A tyrosine on one of the target's helices sits at the heart of this binding site, with an exposed strand edge to one side and a largely nonpolar helical surface to the other. The target is a KH domain-containing protein from an Acidimicrobiaceae bacterium, possibly just one domain of it.

Target sequence: MSDEQDFNTVEPEPTQAINLLTYLGHSMVSANEAVEVEWTRTGNTVKFTVYVPSADMGKVIGKGGRIANAIRTLVRVAGAKDGVETSVEFSEAR

The starting design is a minibinder of 83 residues: SRRRYVPSPPVRLPNGETVGRVRVVDESYEEALRSLKPDRAVARALYETGRALLRALREDGREGSRQYRAVARLVAAMRRALQ

In silico complex, binder last:
Amino acid sequence: MSDEQDFNTVEPEPTQAINLLTYLGHSMVSANEAVEVEWTRTGNTVKFTVYVPSADMGKVIGKGGRIANAIRTLVRVAGAKDGVETSVEFSEAR
Amino acid sequence: SRRRYVPSPPVRLPNGETVGRVRVVDESYEEALRSLKPDRAVARALYETGRALLRALREDGREGSRQYRAVARLVAAMRRALQ
């Protein structure tokens, strides 16, 4: 019974969206800082939370929120390839 | 510092949700971009949306930033995929 792998009931991760968001997320912080992306999938919906140091939050949000919105659009395009709907939140790193 | 990220295995919660986490401690490089394998329609959308993001970053005065360079690399990669 070593072949039963039901513990992973959501087989495909939203890999395109994850890879894109982690790539963009790292670009938004200082080179020596870590960025953390948490995702929660329910069915075909994936909620991302990107944890960003407070000092870098302005870079992420941008004037009028337009950088954050563009990132959300990019992730939505990538998520469509993964077969998922996405939302992206940006939070201060703990 | 050549590591791009340190992924954790996803965990299924009792309520049916699946949770995953990726911690990125190093520079994102061509490896991350190569892992994006979009079809032509997706590559076109990423290319056009990425260009819009470059314009927004430029308008915010960030043309010399790491952020601008990262998006420029994404745009270039998508342009190559469309050729």
């Amino acid at each position: 019974m070593s072949d039963e792998q039901d513990f992973n009931t959501v087989e495909p991760e939203p890999t395109q969206a994850i890879n894109l968001l982690t790539y963009l997320g790292h670009s938004m912080v200082s080179a020596n800082e870590a960025v953390e992306v948490e995702w929660t999938r329910t069915g075909n919906t994936v909620k991302f939370t990107v944890y960003v140091p407070s000092a870098d939050m302005g870079k992420v949000i941008g004037k009028g929120g337009r950088i954050a919105n563009a990132i959300r659009t990019l992730v939505r395009v990538a998520g469509a390839k993964d077969g998922v709907e996405t939302s992206v939140e940006f939070s201060e790193a703990r | 510092s050549r590591r791009r990220y340190v992924p954790s295995p996803p965990v299924r919660l009792p309520n049916g949700e699946t949770v995953g986490r990726v911690r990125v401690v190093d520079e994102s490089y061509e490896e991350a971009l190569r892992s994006l394998k979009p079809d032509r329609a997706v590559a076109r959308a990423l290319y056009e949306t990425g260009r819009a993001l470059l314009r927004a970053l430029r308008e915010d005065g960030r043309e010399g930033s790491r952020q601008y360079r990262a998006v420029a690399r994404l745009v270039a990669a998508m342009r190559r995929a469309l050729q």

None of these binders was made or tested, so every structure and binding effect is a prediction. Each design edits the parent, meaning the best design so far, and its edits carry forward only if it improves on that parent.

## Design 1: P7→A and R62→D

Both positions lie in binder loops. P7 has no steady partner, while R62 rests against target K59. Suppose P7→A and R62→D were introduced. What would happen to binding?

Prediction: It would probably weaken. Neither new residue holds a contact, and binder D60 loses its hydrogen bond to the backbone of target K63. Aspartate may be too short to replace arginine, though the two edits are not tested separately.

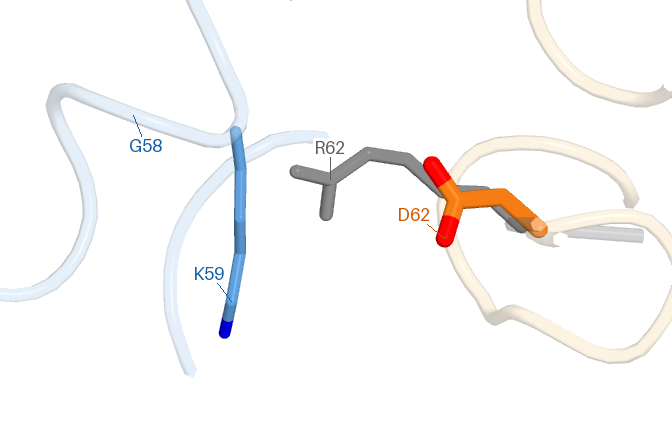
R62→D beside target G58 and K59, with the old side chain gray, the new one orange and target residues blue. Only one of the repeated predictions is pictured each time, with dashes for its possible hydrogen bonds; the text follows the consensus of the predictions, so the two can differ.

## Design 2: L33→I

L33, in the binder's first helix, touches the central tyrosine, target Y23. What happens to binding in the L33→I variant?

Prediction: It likely stays put. Isoleucine also meets Y23, suggesting that either nonpolar shape suits the ring.

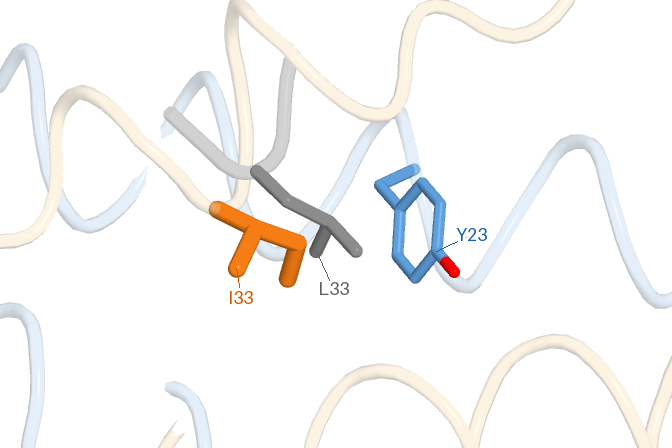
L33→I beside target Y23.

## Design 3: E17→L

E17, on the binder's second strand, touches target T40 and hydrogen-bonds to target T42. What does E17→L do to the strength of the complex?

Prediction: Nothing notable. Leucine lies against T42 without the hydrogen bond, so that bond appears dispensable.

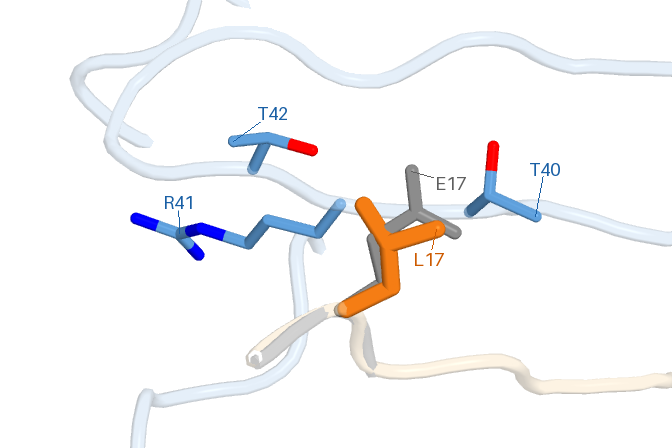
E17→L with target T40, R41 and T42.

## Design 4: L36→F and L46→S

Binder loop residue L36 touches target N19 and L20, and L46 in the second helix meets target V77. Suppose L36→F and L46→S were introduced. How would binding respond?

Prediction: Probably little change at all. Phenylalanine keeps the L20 contact, while serine only grazes target L74 and V77. New contacts elsewhere, including binder T49 against target A70, may compensate.

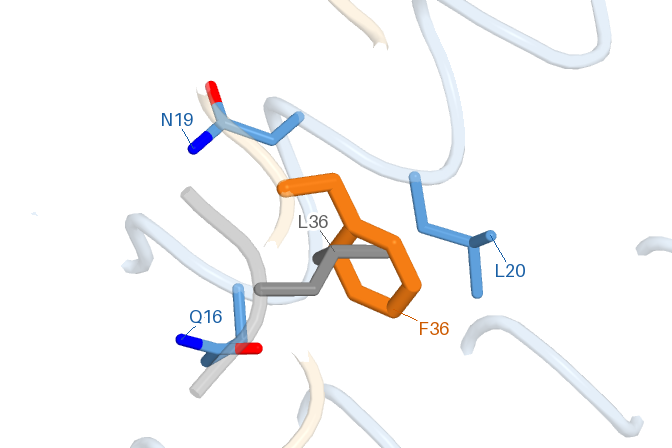
L36→F with target Q16, N19 and L20.

## Design 5: A32→F and G50→I

A32 in the binder's first helix touches target Y23, and G50 in the second scarcely reaches target L74. What happens to binding with A32→F and G50→I?

Prediction: It likely goes down. Phenylalanine meets target N19 and L20, and isoleucine meets target L74, but binder L33 and L36 lose their contacts. The added bulk seems to displace existing packing.

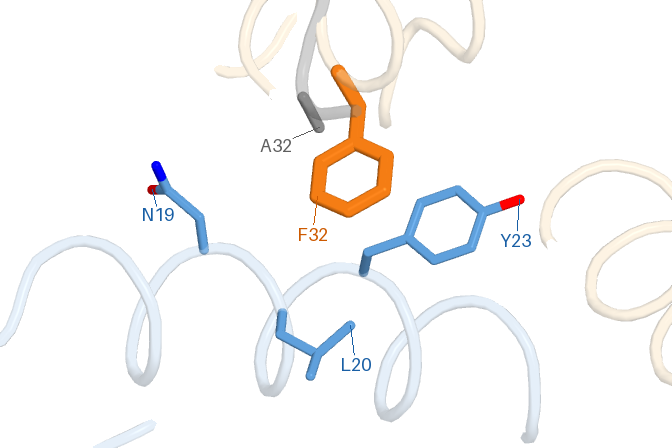
A32→F with target N19, L20 and Y23.

## Design 6: L57→S and A70→F

L57 in the binder's second helix lies against target I67. A70 in the third touches target Y23 and hydrogen-bonds to it through the binder backbone. What do L57→S and A70→F do to the complex?

Prediction: They weaken it greatly. Serine hardly reaches I67, and phenylalanine meets target L24 in place of Y23. Lost nonpolar contact and crowding near the tyrosine could both contribute.

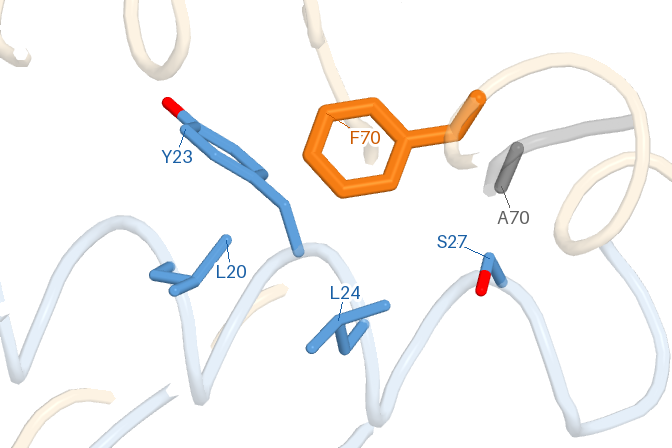
A70→F with target L20, Y23, L24 and S27.

## Design 7: L33→M and L57→Y

These two binder leucines touch target Y23 and I67, respectively. Suppose L33→M and L57→Y were introduced. What would happen to binding?

Prediction: It would probably weaken. Tyrosine still reaches I67, but methionine finds no steady partner. A flexible chain may cover Y23 less well than branched leucine or isoleucine, or tyrosine may fit awkwardly at position 57.

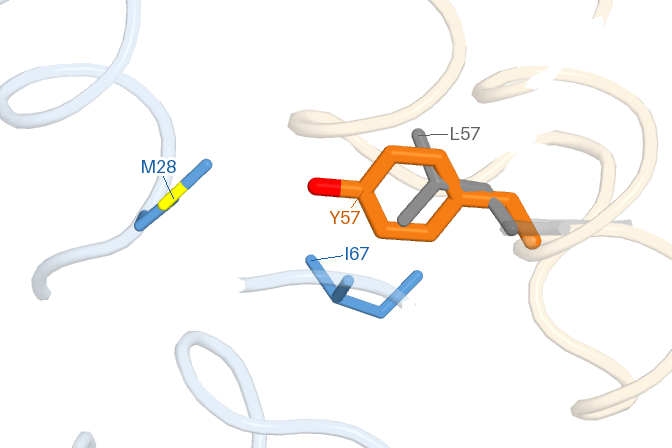
L57→Y with target M28 and I67.

## Design 8: Q67→Y

Q67, in the binder's third helix, touches target M28 and hydrogen-bonds to the backbone of target K59. What happens to binding in the Q67→Y variant?

Prediction: It likely goes down. Tyrosine gives up the hydrogen bond but touches target L24, S27, M28 and I71. Wider contact need not mean a better fit, and the ring may be too bulky for this spot.

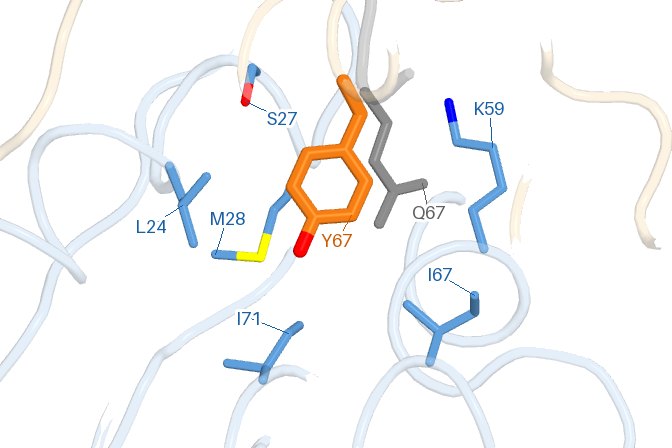
Q67→Y with target L24, S27, M28, K59, I67 and I71.

## Design 9: R66→Y

Binder R66, also in the third helix, hydrogen-bonds to target H26 and the backbones of target H26 and V29, and touches target A31. What does R66→Y do to the strength of the complex?

Prediction: It weakens it. Tyrosine merely rests on target S27. Arginine can donate hydrogen bonds in several directions at once, which tyrosine presumably cannot make up for.

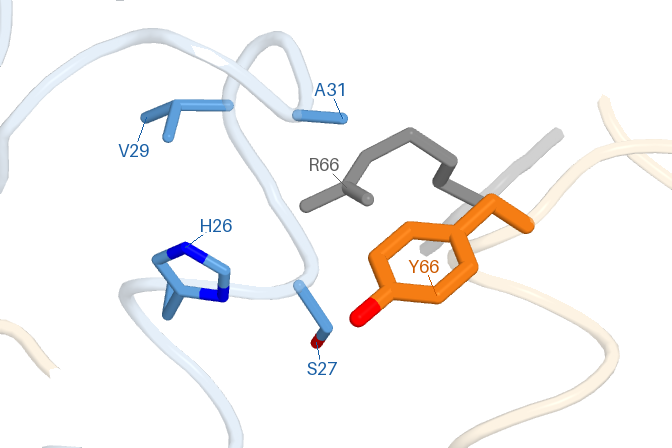
R66→Y with target H26, S27, V29 and A31.

## Design 10: V22→E and S28→D

Binder strand residue V22 touches target T22 and pairs backbone to backbone with target V37. S28, in the binder's first helix, has no steady contact. Suppose V22→E and S28→D were introduced. How would binding respond?

Prediction: Probably very little. Glutamate touches target I18 and sits near the like charge of target E13. The backbone pairing survives, which may explain the tolerance.

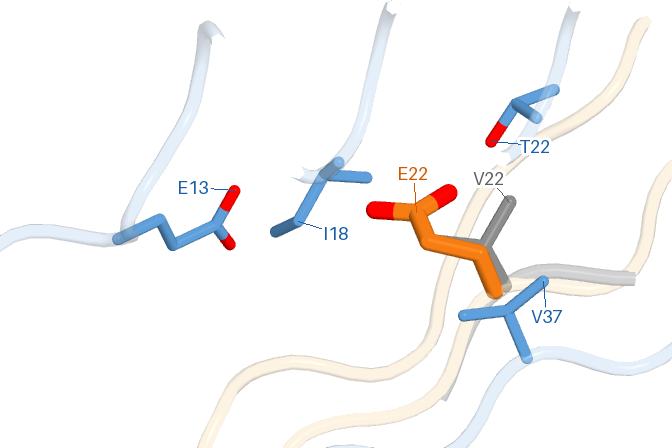
V22→E with target E13, I18, T22 and V37.

## Design 11: D60→Q

D60, in the binder's second helix, forms a salt bridge with target R66. It also touches target K63 and hydrogen-bonds to its backbone. What happens to binding in the D60→Q variant?

Prediction: It likely stays put. Glutamine keeps both K63 interactions and adds contact with target G62 and I67, perhaps offsetting the lost salt bridge.

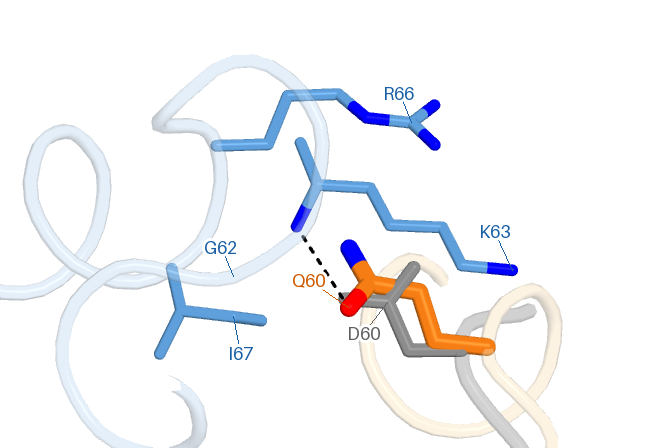
D60→Q with target G62, K63, R66 and I67.

## Design 12: V22→M

The parent still has V22, beside target T22 and paired with target V37. What does V22→M do to the strength of the complex?

Prediction: Nothing notable. Methionine keeps the pairing and touches target I18, T22 and V37. As with glutamate, the backbone seems to matter more than the side chain.

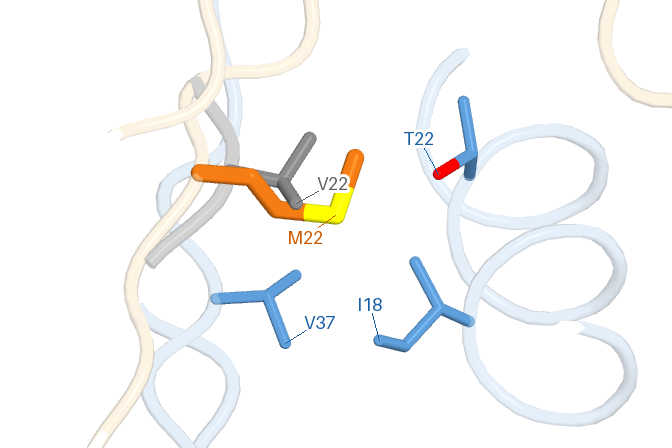
V22→M with target I18, T22 and V37.

## Design 13: G50→D and R66→V

Binder G50 grazes target L74, while binder R66 hydrogen-bonds to target H26 and V29. Suppose G50→D and R66→V were introduced. What would happen to binding?

Prediction: It would probably weaken sharply. Valine only brushes target S27 and M28, and aspartate hardly touches target L74. Losing arginine's hydrogen bonds plausibly hurts again, and a charge beside leucine may add to the cost.

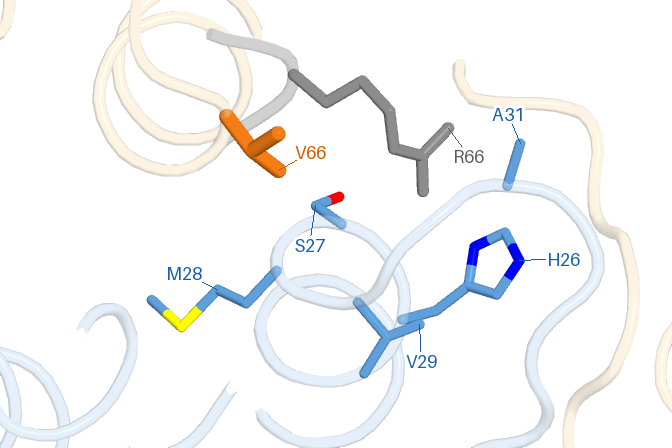
R66→V with target H26, S27, M28, V29 and A31.

## Design 14: T49→R

T49, in the binder's second helix, lies against target T73 and L74. What happens to binding in the T49→R variant?

Prediction: It likely goes up, and this design becomes the parent. Arginine touches the same residues. Binder R62 gains a hydrogen bond to the backbone of target K59, but that also appears in designs that fare worse, so the contacts do not explain the gain. Arginine's long stem may cover the surface better.

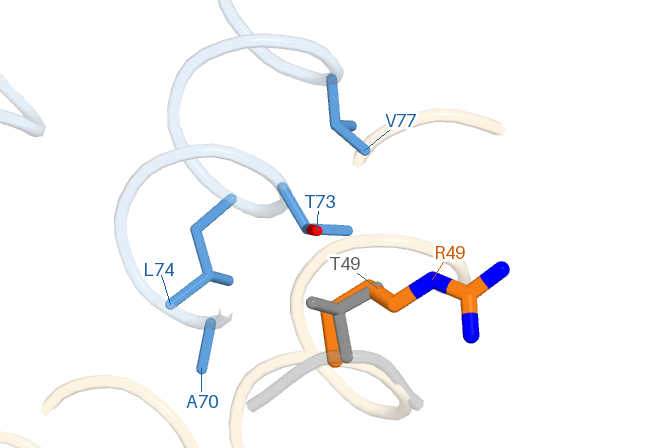
T49→R with target A70, T73, L74 and V77.

## Design 15: P9→V and V24→F

Binder loop residue P9 has no steady partner. V24, on the binder's strand, touches target T22, H26 and V35 and pairs with the V35 backbone. What do P9→V and V24→F do to the complex?

Prediction: Nothing notable. The new valine makes no steady contact, and phenylalanine keeps only T22 and the backbone pairing. Once more, that pairing may be what counts.

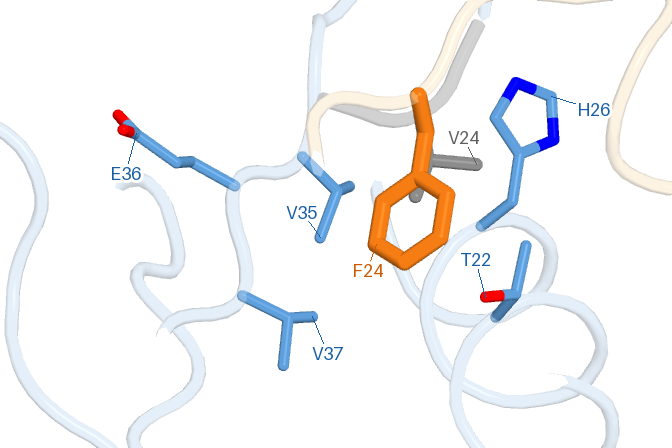
V24→F with target T22, H26, V35, E36 and V37.

## Design 16: Y29→E and S35→G

In the parent's first helix, Y29 touches target Y23 and H26, while S35 skims target Q16 and N19. Suppose Y29→E and S35→G were introduced. What would happen to binding?

Prediction: Probably little change at all. Glutamate keeps only the Y23 contact, while glycine's backbone hydrogen-bonds to Q16 and N19. The loss and gain may cancel.

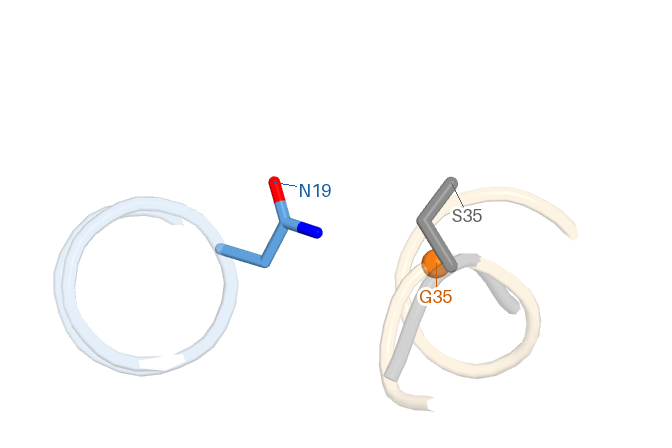
S35→G beside target N19.

## Design 17: G20→H and Q67→A

Binder strand residue G20 pairs with the backbone of target W39, and binder Q67 touches target M28. What happens to binding with G20→H and Q67→A?

Prediction: It likely goes up, and both edits pass into the parent. Histidine keeps the pairing and leans on W39, alanine still touches M28, and binder R23 gains a salt bridge with target E36. A preference for less bulk at position 67 would fit the Q67→Y result, but either edit could be responsible.

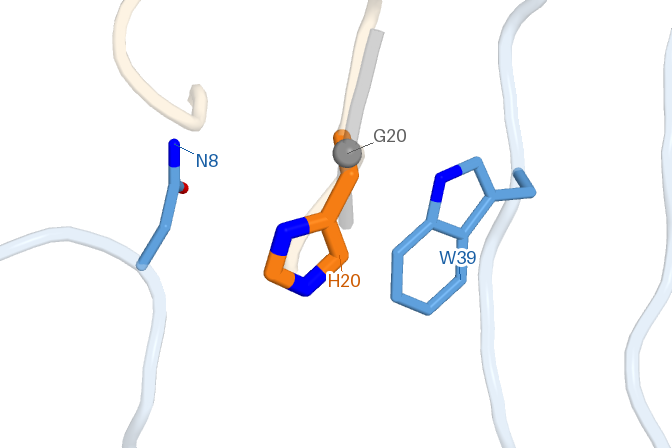
G20→H with target N8 and W39.

## Design 18: H20→G and Y29→L

Binder H20 now pairs with and touches target W39, while binder Y29 touches target Y23. What do H20→G and Y29→L do to the strength of the complex?

Prediction: They strengthen it, and both carry forward. Glycine keeps just the backbone pairing, while leucine spans target Y23, H26 and S27. Histidine thus appears unnecessary. Leucine may fit this helix better than tyrosine, though its effect is not isolated.

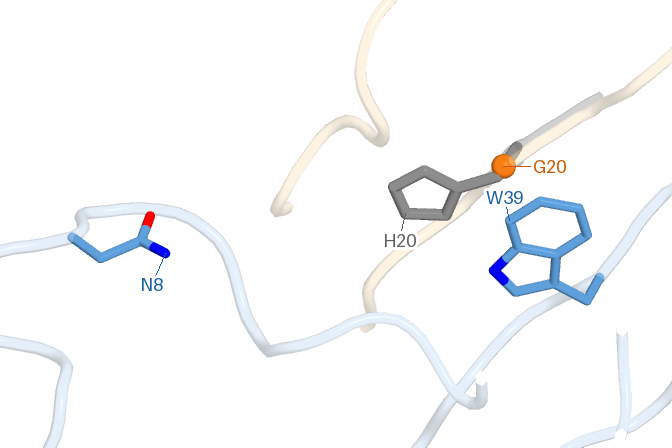
H20→G with target N8 and W39.

## Design 19: T18→S and R73→Y

Binder strand residue T18 pairs with the backbone of target R41, and R73 in the third helix just brushes target Y23. Suppose T18→S and R73→Y were introduced. What would happen to binding?

Prediction: It would probably weaken. Both new residues make much the same contacts as the old ones, leaving the cause unclear. Among shifts elsewhere, binder L29 loses target H26 and binder V24 loses its packing against target V35.

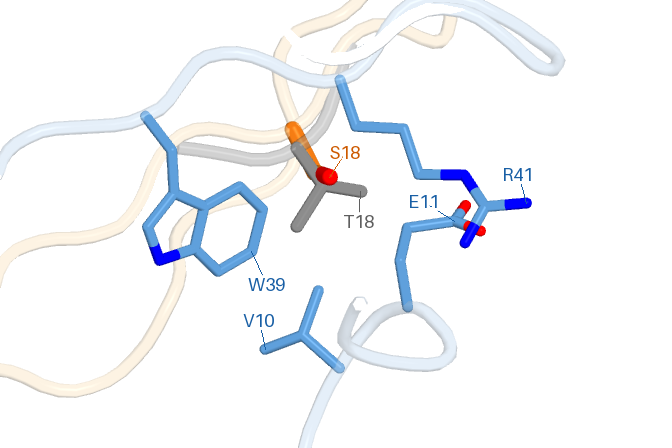
T18→S with target V10, E11, W39 and R41.

## The resulting binder

Design 18 is the best overall and is predicted to bind far better than the start. It carries Y29→L, T49→R and Q67→A, with position 20 back at glycine.

Final sequence: SRRRYVPSPPVRLPNGETVGRVRVVDESLEEALRSLKPDRAVARALYERGRALLRALREDGREGSRAYRAVARLVAAMRRALQ

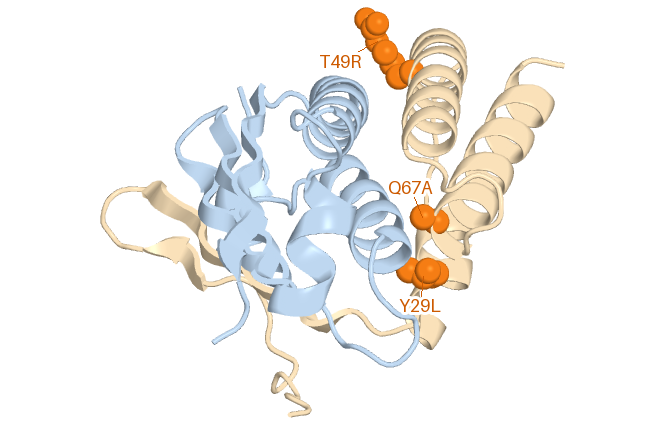
The final complex, with the target pale blue, the binder pale orange and side chains that differ from the start as orange spheres.

## What this target wants

Around target Y23, the predictions favor modest nonpolar side chains on the binder: leucine at 29, leucine or isoleucine at 33, and alanine at 32 and 70. Beside target M28, they favor alanine at binder position 67, and against target I67, leucine at 57. Designs with aromatic rings at 32, 57, 67 or 70 fare worse, although only Q67→Y is tested alone.

The predictions also favor arginine at binder position 66, where it hydrogen-bonds to the target backbone around H26 and V29, and at 49, over target T73 and L74. Paired edits suggest keeping binder R62 and G50 as well, and avoiding the combination of T18→S and R73→Y.

Along the strand edge, binder positions 18, 20, 22 and 24 pair with target R41, W39, V37 and V35, and the last three of those binder positions tolerate quite different side chains. Overall, the predictions favor preserving that pairing and the hydrogen bonds of binder R66, while avoiding bulk that crowds the helical interface.